A glutamine in one of the target's helices sits at the heart of this site, hydrogen bonding to the backbone of both CDR1 and CDR3 of the starting nanobody. The target is an NlpC/P60 domain-containing protein from Cytophagales. All structures and binding outcomes here are computed rather than measured, and may be mistaken.

Target sequence: MNKYIVALASLTLFLASHHAFAQSKRKRKKQDISLVIQTAQSYTGTPYKYGGTGHSGIDCSSLIQNSFSQAGYAIPRTSKDQSKYGKKVGWNRLKPGDIVFFKFKEKRNKWYHSGLITSVDRDHIYFVHASSSRGVVQSDLYADYYKSRVKTFRRVIK

Starting nanobody: ELQLVESGGGLVQAGGSLTVSCAASGFTFRAFAMGWSRQAPGKERELVAMILGNGRAKYADTVEGRFTISRDNAKNTLYLQMNSLKPEDTAMYYCVATNNAITSFSAGGFDYWGQGTQVTVSG

Computed backbone of the complex, before any changes:
């Protein structure tokens, strides 16, 4: 076999191997993001509990932490620390699996709240969160109450 | 109502193989970490294997290379294939589940437990 035929065959095998590796990484990312979202949704209806970490009551940041833990990702416990973790993302680049952070300020009190983006459409951006009044529930980010209070977005699975 | 029902336990000779199964219902199966915990008479409960919804698995050192945990998310079923069984593997085997954060490889991290299936390995 002359050297040009051998060289071409070697390049073909290298490119095929590199392509298969890239497809495997992309499939795993999609699988992990889907799992994070499904885990967050599995808490739907769970009551809110400040400092809560499970089914008898859960807070906003524990919902996020539990969801990522089920896909093998460790993230900080508190909403404040989570808001500094991962890659910052803008409104026009939101994807399912991104984390939204809110800052509430009423009178002299302020607190952080967080949710997990589950879908992004032209007309709606849905997220799941532990609402203090409704427990774990889906909400629309485009509702004035939530939209006006967005602080930042973070991406953990890049 | 969340339910975990084990089956497939029994008597097996040392060096033999056995598969135990767990049928799960009442929750979003894929969203839960699943595992097998065992308890021999007079011993503490021991997590022997766990598996995430994405298929990532971990094993206790005492069973690694001999046991294989797997899950079928379409059938809501968890499996433990046990090969090269030893008398010290004799125990009640429990299906366990959690959707909480997993911070360590331990039986205490799992908040849902089945009734168990007995595995007895004779010399």
């Amino acid at each position: 076999m002359n050297k040009y035929i051998v060289a071409l065959a070697s390049l073909t095998l290298f490119l095929a191997s590199h392509h298969a590796f890239a497809q495997s990484k992309r499939k795993r990312k999609k699988q992990d993001i889907s799992l994070v979202i499904q885990t967050a949704q599995s808490y739907t209806g769970t009551p809110y509990k400040y400092g809560g970490t499970g089914h008898s009551g859960i807070d906003c940041s524990s919902l996020i932490q539990n969801s990522f833990s089920q896909a093998g990702y460790a993230i900080p416990r508190t909403s404040k620390d989570q808001s500094k973790y991962g890659k910052k993302v803008g409104w026009n680049r939101l994807k399912p699996g991104d984390i939204v952070f809110f800052k509430f300020k009423e009178k002299r009190n302020k607190w952080y709240h967080s949710g997990l983006i589950t879908s992004v459409d032209r007309d709606h951006i849905y997220f799941v969160h532990a609402s203090s009044s409704r427990g774990v529930v889906q909400s629309d980010l485009y509702a004035d109450y939530y939209k006006s209070r967005v602080k930042t977005f973070r991406r953990v699975i890049k | 109502e969340l339910q975990l029902v084990e089956s497939g336990g029994g008597l097996v000779q040392a060096g033999g193989s056995l598969t135990v199964s767990c049928a799960a219902s009442g929750f979003t199966f894929r969203a839960f970490a699943m595992g097998w915990s065992r308890q021999a008479p007079g011993k503490e409960r021991e997590l022997v294997a766990m598996i995430l919804g994405n298929g990532r698995a971990k094993y206790a050192d005492t069973v690694e290379g001999r046991f294989t945990i797997s899950r079928d998310n379409a059938k809501n079923t968890l499996y433990l294939q046990m090969n090269s069984l030893k008398p010290e593997d004799t125990a009640m085997y429990y299906c366990v589940a959690t959707n909480n954060a997993i911070t360590s490889f331990s039986a205490g991290g799992f908040d849902y437990w089945g009734q168990g299936t007995q595995v007895t390995v004779s010399g």

Numbering runs sequentially along each chain, without an antibody scheme, and every mutation is in the binder. The glutamine is target Gln70. Around it, CDR1 meets target Leu35, Gln38 and Thr39, CDR2 reaches target Asp32 and Ala71, and CDR3 runs past target Tyr43, His55, Asn66 and Ser69. The starting nanobody is the first working design, the standard against which candidates are compared.

## Candidate 1: positions 111 and 112

Asp111→Glu with Tyr112→Phe, both in CDR3, scores level with the working design, which stays in place. Tyr112 rests against target His55, a contact that phenylalanine does not maintain. Glu111 just reaches that histidine, whereas the shorter aspartate has no lasting target partner.

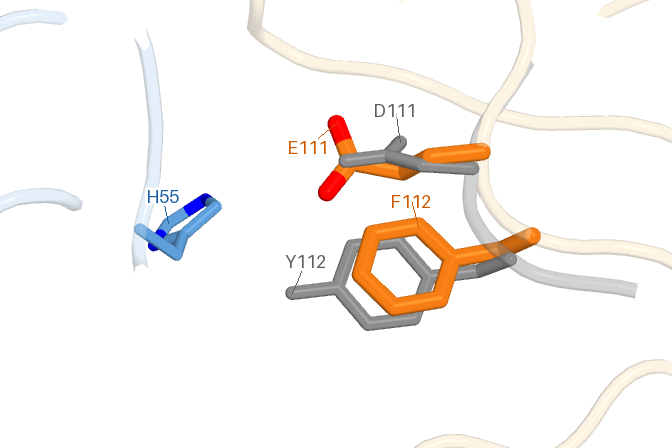
Asp111→Glu and Tyr112→Phe beside target His55, with old side chains gray, new ones orange and the target's residues blue. Here and below, any dashes link polar atoms that lie close in one sampled model; only those that persist from model to model count as bonds in the text.

## Candidate 2: position 100

Asn100→Asp in CDR3 is predicted to bind more weakly. Aspartate keeps the backbone hydrogen bond to target Gln70 but loses asparagine's bonds to target Tyr43, and binder Ala31 comes away from target Gln38. The added negative charge may be costly to desolvate here.

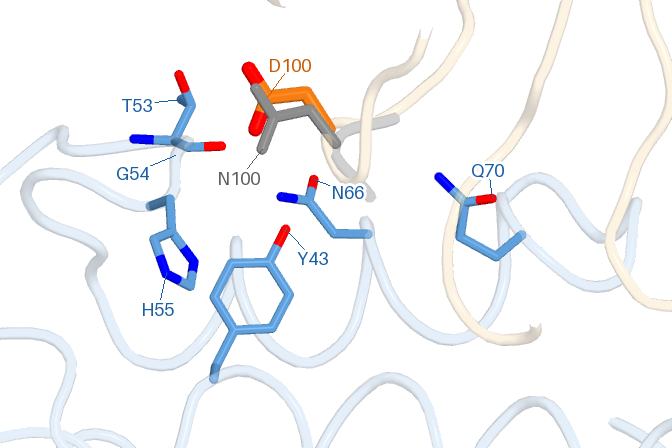
Asn100→Asp among target Tyr43, His55, Asn66 and Gln70.

## Candidate 3: position 102

With Ile102→Pro in CDR3, the modelled interface deteriorates sharply. The isoleucine's backbone hydrogen bonds to target Ser69, while the proline variant cannot be placed reliably. Proline lacks an amide hydrogen and restricts the backbone, and either property could disrupt this stretch.

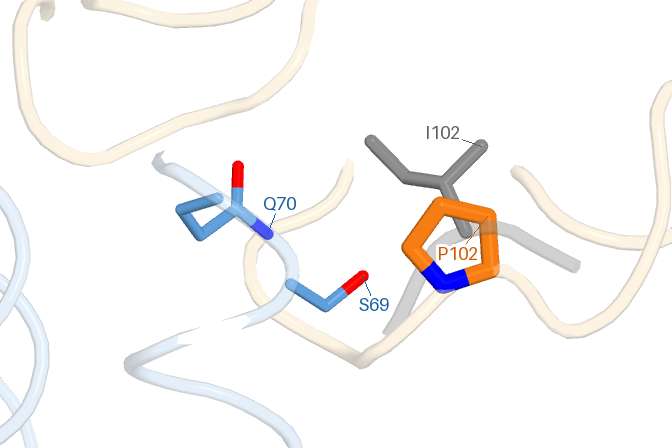
Ile102→Pro with target Ser69 and Gln70.

## Candidate 4: position 99

Asn99→Met in CDR3 scores below the working design. Asparagine's side chain hydrogen bonds to target Ser42, Tyr43 and His55; methionine's only lies against them, although the backbone bonds survive. Binder Arg30 also loses contacts with target Gln31, Ser34 and Leu35. This polar patch appears to prefer a polar partner.

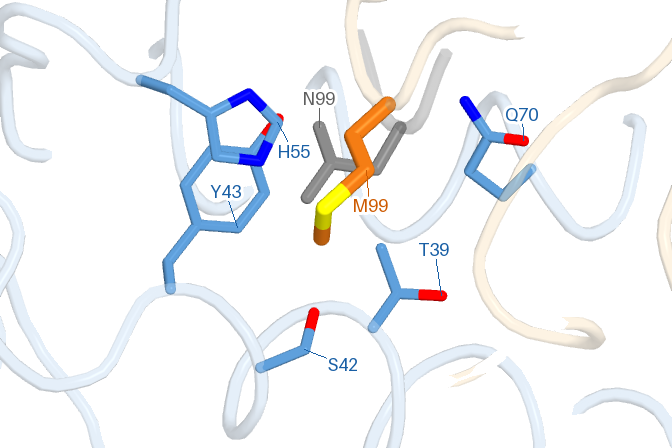
Asn99→Met facing target Ser42, Tyr43 and His55.

## Candidate 5: positions 30 and 99

Arg30→Val in CDR1 with Asn99→Asp leaves predicted binding about the same and is not adopted. Valine gives up arginine's hydrogen bonds to target Gln31, Ser34 and Gln38. Aspartate, shaped much like asparagine, still bonds to target Tyr43 and His55, though not Ser42. Both mutations may be tolerated, or their effects may cancel.

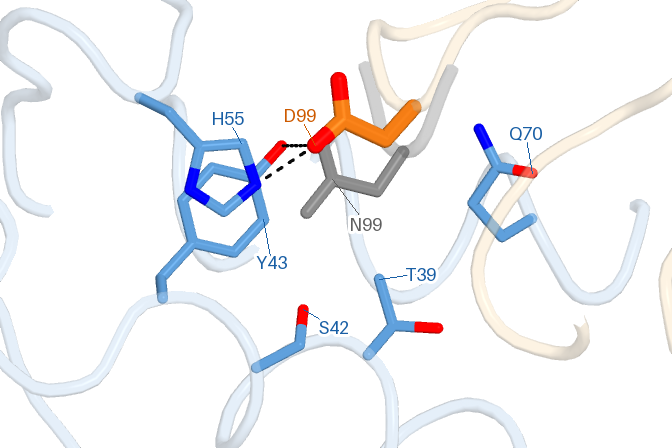
Asn99→Asp with target Ser42, Tyr43 and His55.

## Candidate 6: position 54

The Asn54→Met variant, in CDR2, is expected to be a much weaker binder. Asn54 hydrogen bonds to target Gln31, Asp32 and the backbone of Ala71 while leaning on Leu35. The variant has no dependable bound arrangement, plausibly because a longer, nonpolar side chain cannot replace the amide's bonds.

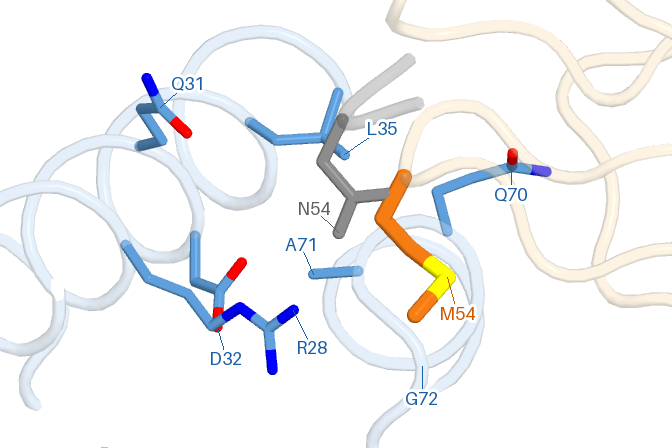
Asn54→Met near target Gln31, Asp32, Leu35 and Ala71.

## Candidate 7: positions 32 and 54

Phe32→Ser in CDR1 with Asn54→Leu is far inferior by the score, and its placement is uncertain. Phe32 only grazes target Ser42, His55 and Gln70, but its ring may support the loop. Leucine is close to asparagine in size, yet its side chain cannot hydrogen bond to target Asp32. Either mutation could be responsible.

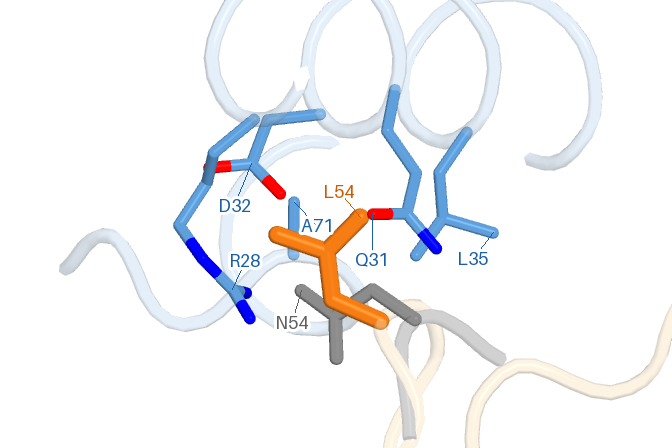
Asn54→Leu, laid onto the working design's pose, near target Asp32, Leu35 and Ala71.

## Candidate 8: positions 54 and 102

Combining Asn54→Val and Ile102→Gln gives much weaker predicted binding. Valine removes the amide that meets target Asp32, and glutamine replaces a hydrophobic side chain near target Ser69. No trustworthy complex emerges, so the new contacts are unknown.

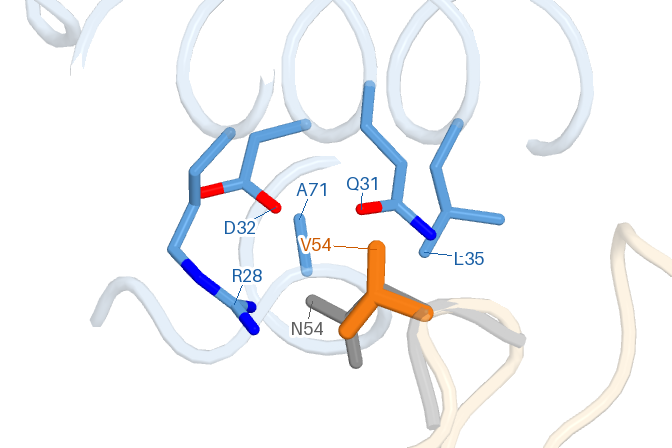
Asn54→Val, superimposed on the working design's pose, with target Gln31, Asp32 and Leu35.

## Candidate 9: positions 99 and 100

Asn99→Met with Asn100→Gly scores far below the working design. Methionine again forfeits side-chain hydrogen bonds to target Ser42, Tyr43 and His55, while glycine keeps the backbone bond to target Gln70 but releases Tyr43. CDR1 loses contacts too. The drop exceeds that of methionine alone, suggesting that glycine adds a cost in this setting.

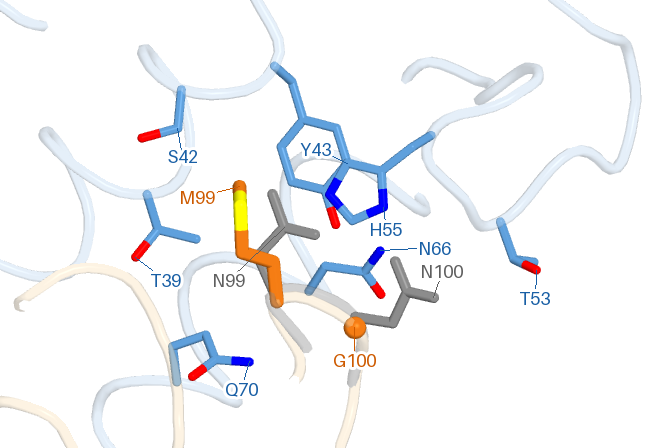
Asn99→Met and Asn100→Gly with target Ser42, Tyr43, His55 and Gln70.

## Candidate 10: positions 33 and 102

After Ala33→Leu in CDR1 and Ile102→Thr, the modelled interface deteriorates greatly, leaving no credible binding geometry. The original residues bond through their backbones to target Gln70 and Ser69, respectively. Leucine might crowd that close approach and threonine offers less hydrophobic surface, but their effects cannot be separated.

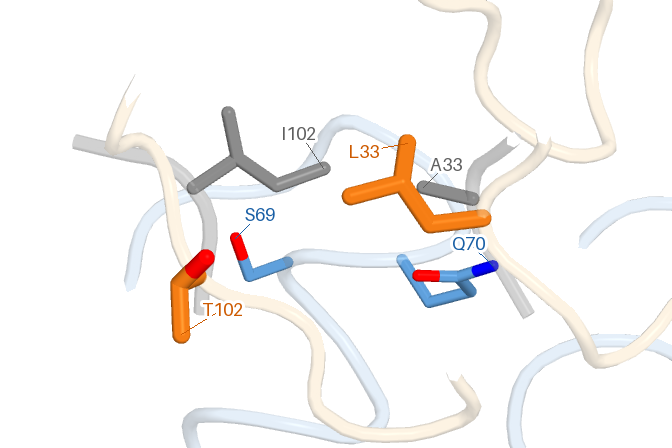
Ala33→Leu and Ile102→Thr beside target Ser69 and Gln70.

## Candidate 11: positions 32 and 101

Phe32→Tyr with Ala101→Gln is predicted to bind more tightly and becomes the working design. In CDR3, Gln101 keeps alanine's backbone bond and packing with target Asn66 and extends to target Gln65 and Ser69. Tyr32, like phenylalanine, only brushes the target. Glutamine's broader contact may outweigh a lost backbone bond between binder Asn99 and target Gln70, though neither mutation is tested alone.

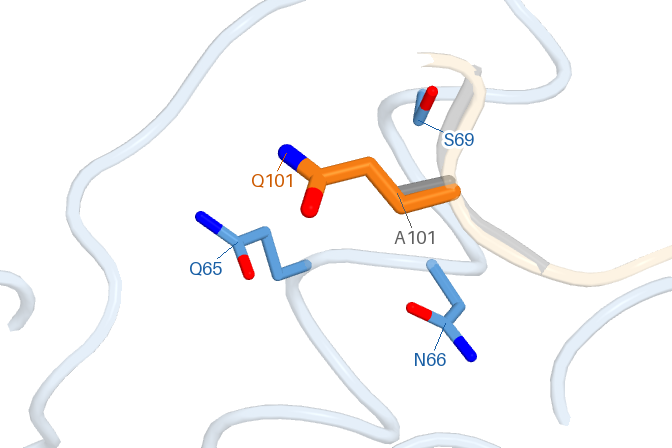
Ala101→Gln with target Gln65, Asn66 and Ser69.

## Candidate 12: positions 30 and 108

Arg30→Gly with Gly108→Ala is superior by the score, and both mutations are carried forward. Arginine's bond to the backbone of target Gln31 and its packing against Leu35 give way to glancing contact with target Leu35 and Gln38. Binder position 108, in CDR3, has no persistent target contact either way. The contacts do not explain the gain.

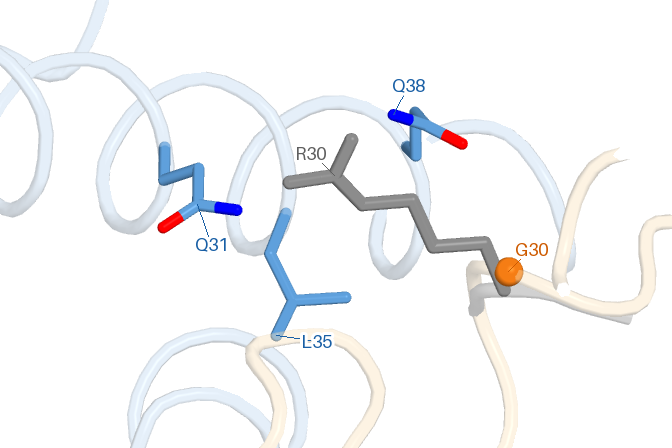
Arg30→Gly near target Gln31, Leu35 and Gln38.

## Candidate 13: position 102

Ile102→Val is expected to make a weaker binder. The backbone hydrogen bond to target Ser69 fades to a marginal contact. Valine is only one carbon smaller, so isoleucine's extra bulk may help seat the backbone.

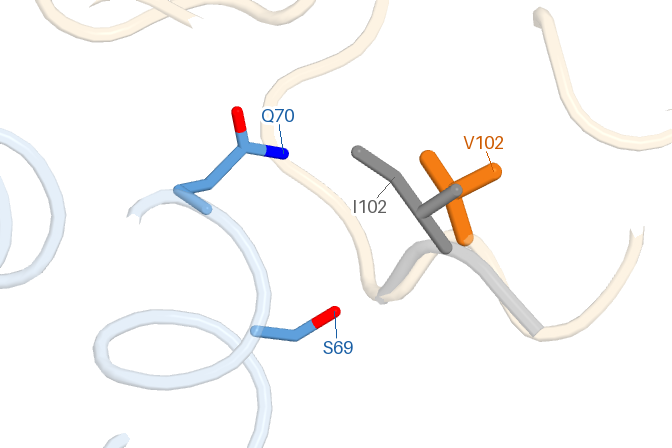
Ile102→Val beside target Ser69 and Gln70.

## Candidate 14: position 100

Asn100→Gly scores above the working design and is kept. Glycine retains the backbone bond to target Gln70 and gives up the bonds to target Tyr43, while binder Ile102 now settles against Gln70. Aspartate loses those same bonds in candidate 2, so glycine may benefit from being flexible and uncharged. Context seems to matter: unlike candidate 9, this design retains Asn99 and carries the mutations adopted since.

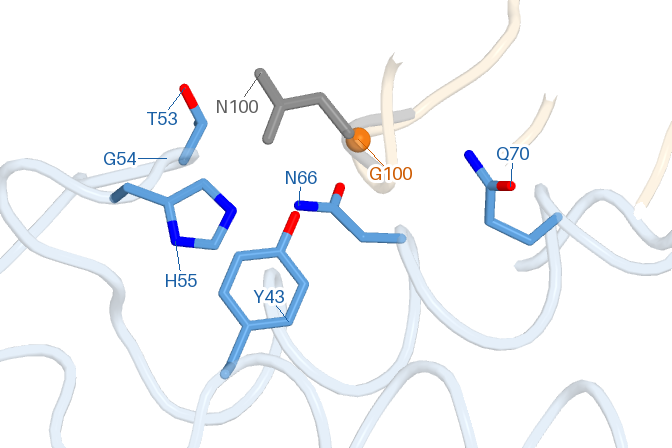
Asn100→Gly among target Tyr43, His55, Asn66 and Gln70.

## Candidate 15: positions 56 and 99

Arg56→Asp in CDR2 with Asn99→Leu is predicted to bind far more weakly, with no reliable placement. Although close to the positive target Arg28, binder Arg56 forms a salt bridge with target Asp32 and bonds to the backbone of Ala71. Aspartate would probably repel Asp32, and leucine cannot reproduce Asn99's side-chain bonds to target Ser42, Tyr43 and His55. Both may contribute.

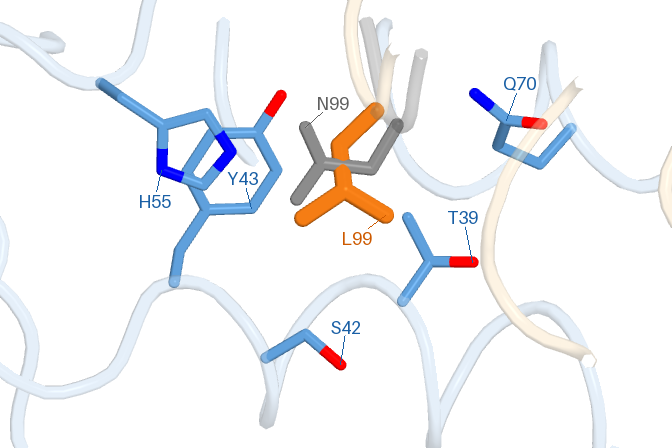
Asn99→Leu facing target Ser42, Tyr43 and His55.

## Candidate 16: positions 52 and 102

Leu52→Thr in CDR2 with Ile102→Arg is markedly inferior by the score. Leucine skims target Gln70, Ala71 and Gly72, and threonine only Gln70. Arginine keeps the bond to target Ser69 and adds bonds to the backbone of Ser69 and Gln70, but loses isoleucine's packing. The new hydrogen bonds apparently fail to repay the hydrophobic character lost at one or both positions.

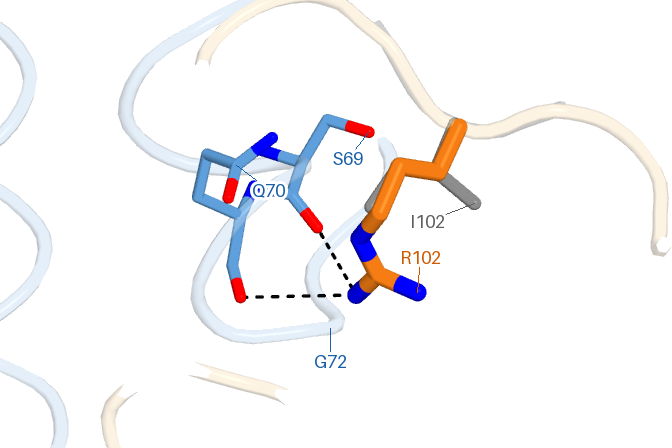
Ile102→Arg with target Ser69, Gln70 and Gly72.

## Candidate 17: positions 32 and 53

Tyr32→Thr with Gly53→Leu scores far below the working design and yields no convincing complex. Tyr32 lightly contacts target Ser42, His55 and Gln70, and Gly53 in CDR2 just meets target Leu35. Such faint contacts explain little; losing the ring or the glycine may instead distort the loops.

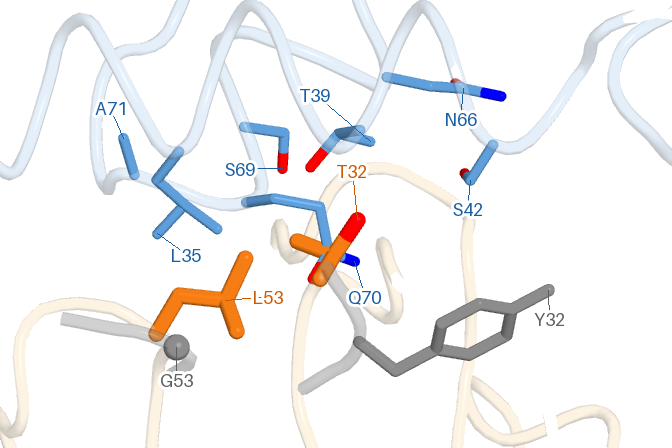
Tyr32→Thr and Gly53→Leu, laid onto the working design's pose, with target Leu35, Ser42 and Gln70.

## Candidate 18: positions 52 and 54

With Leu52→Asp and Asn54→Arg, the design is expected to be a far weaker binder, and its position on the target is unresolved. Aspartate puts charge where leucine skims target Gln70 to Gly72. Arginine could in principle pair with target Asp32, but may be too long for the spot where asparagine bonds to it and rests on Leu35.

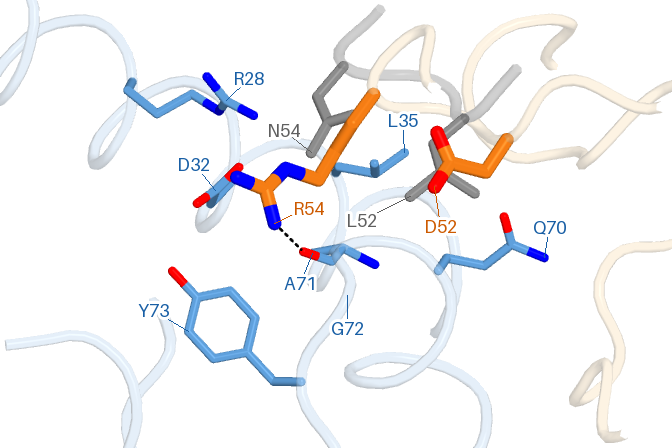
Leu52→Asp and Asn54→Arg near target Arg28, Asp32, Leu35 and Gln70.

## The resulting design

The best design is candidate 14, which carries Arg30→Gly, Phe32→Tyr, Asn100→Gly, Ala101→Gln and Gly108→Ala. It is predicted to bind far more tightly than the starting nanobody, and its interface is modelled with confidence.

Final nanobody: ELQLVESGGGLVQAGGSLTVSCAASGFTFGAYAMGWSRQAPGKERELVAMILGNGRAKYADTVEGRFTISRDNAKNTLYLQMNSLKPEDTAMYYCVATNGQITSFSAAGFDYWGQGTQVTVSG

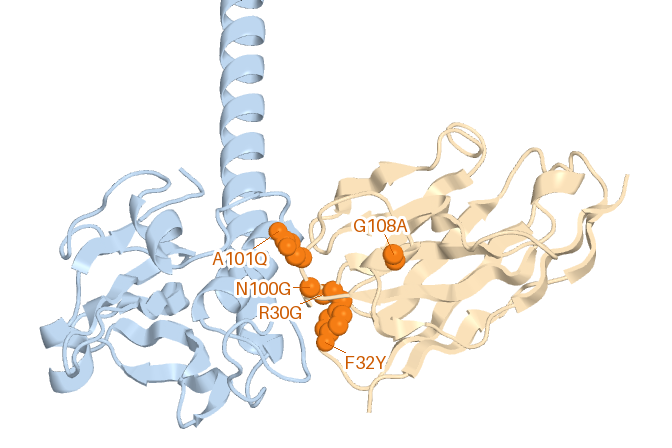
The whole final complex, with the target pale blue, the binder pale orange and side chains that differ from the start as orange spheres.

## What this target wants

The predictions favor a binder whose backbone lies close to the target. Binder Ala33, Thr98 and Gly100 bond through their backbones to target Gln70, while binder Ala31, Gln101 and Ile102 do so to target Thr39, Asn66 and Ser69, respectively.

In CDR3, they favor a compact polar side chain at 99, with asparagine bonding to target Ser42, Tyr43 and His55, and isoleucine at 102 against target Gln70. Glycine suits 100 in the final sequence, and glutamine at 101 widens the contact, though its benefit is seen only together with Tyr32. In CDR2, the favored arrangement presents Asn54 and positively charged Arg56 to target Asp32. Binder Arg30 appears dispensable despite its hydrogen bonds.

Single mutations argue against methionine at binder positions 54 and 99, aspartate at 100, and proline or valine at 102. On the less direct evidence of paired mutations, the predictions also favor keeping an aromatic ring at 32, leucine at 52 and small residues at 33 and 53, and avoiding negative charge at 56 or polar side chains at 102.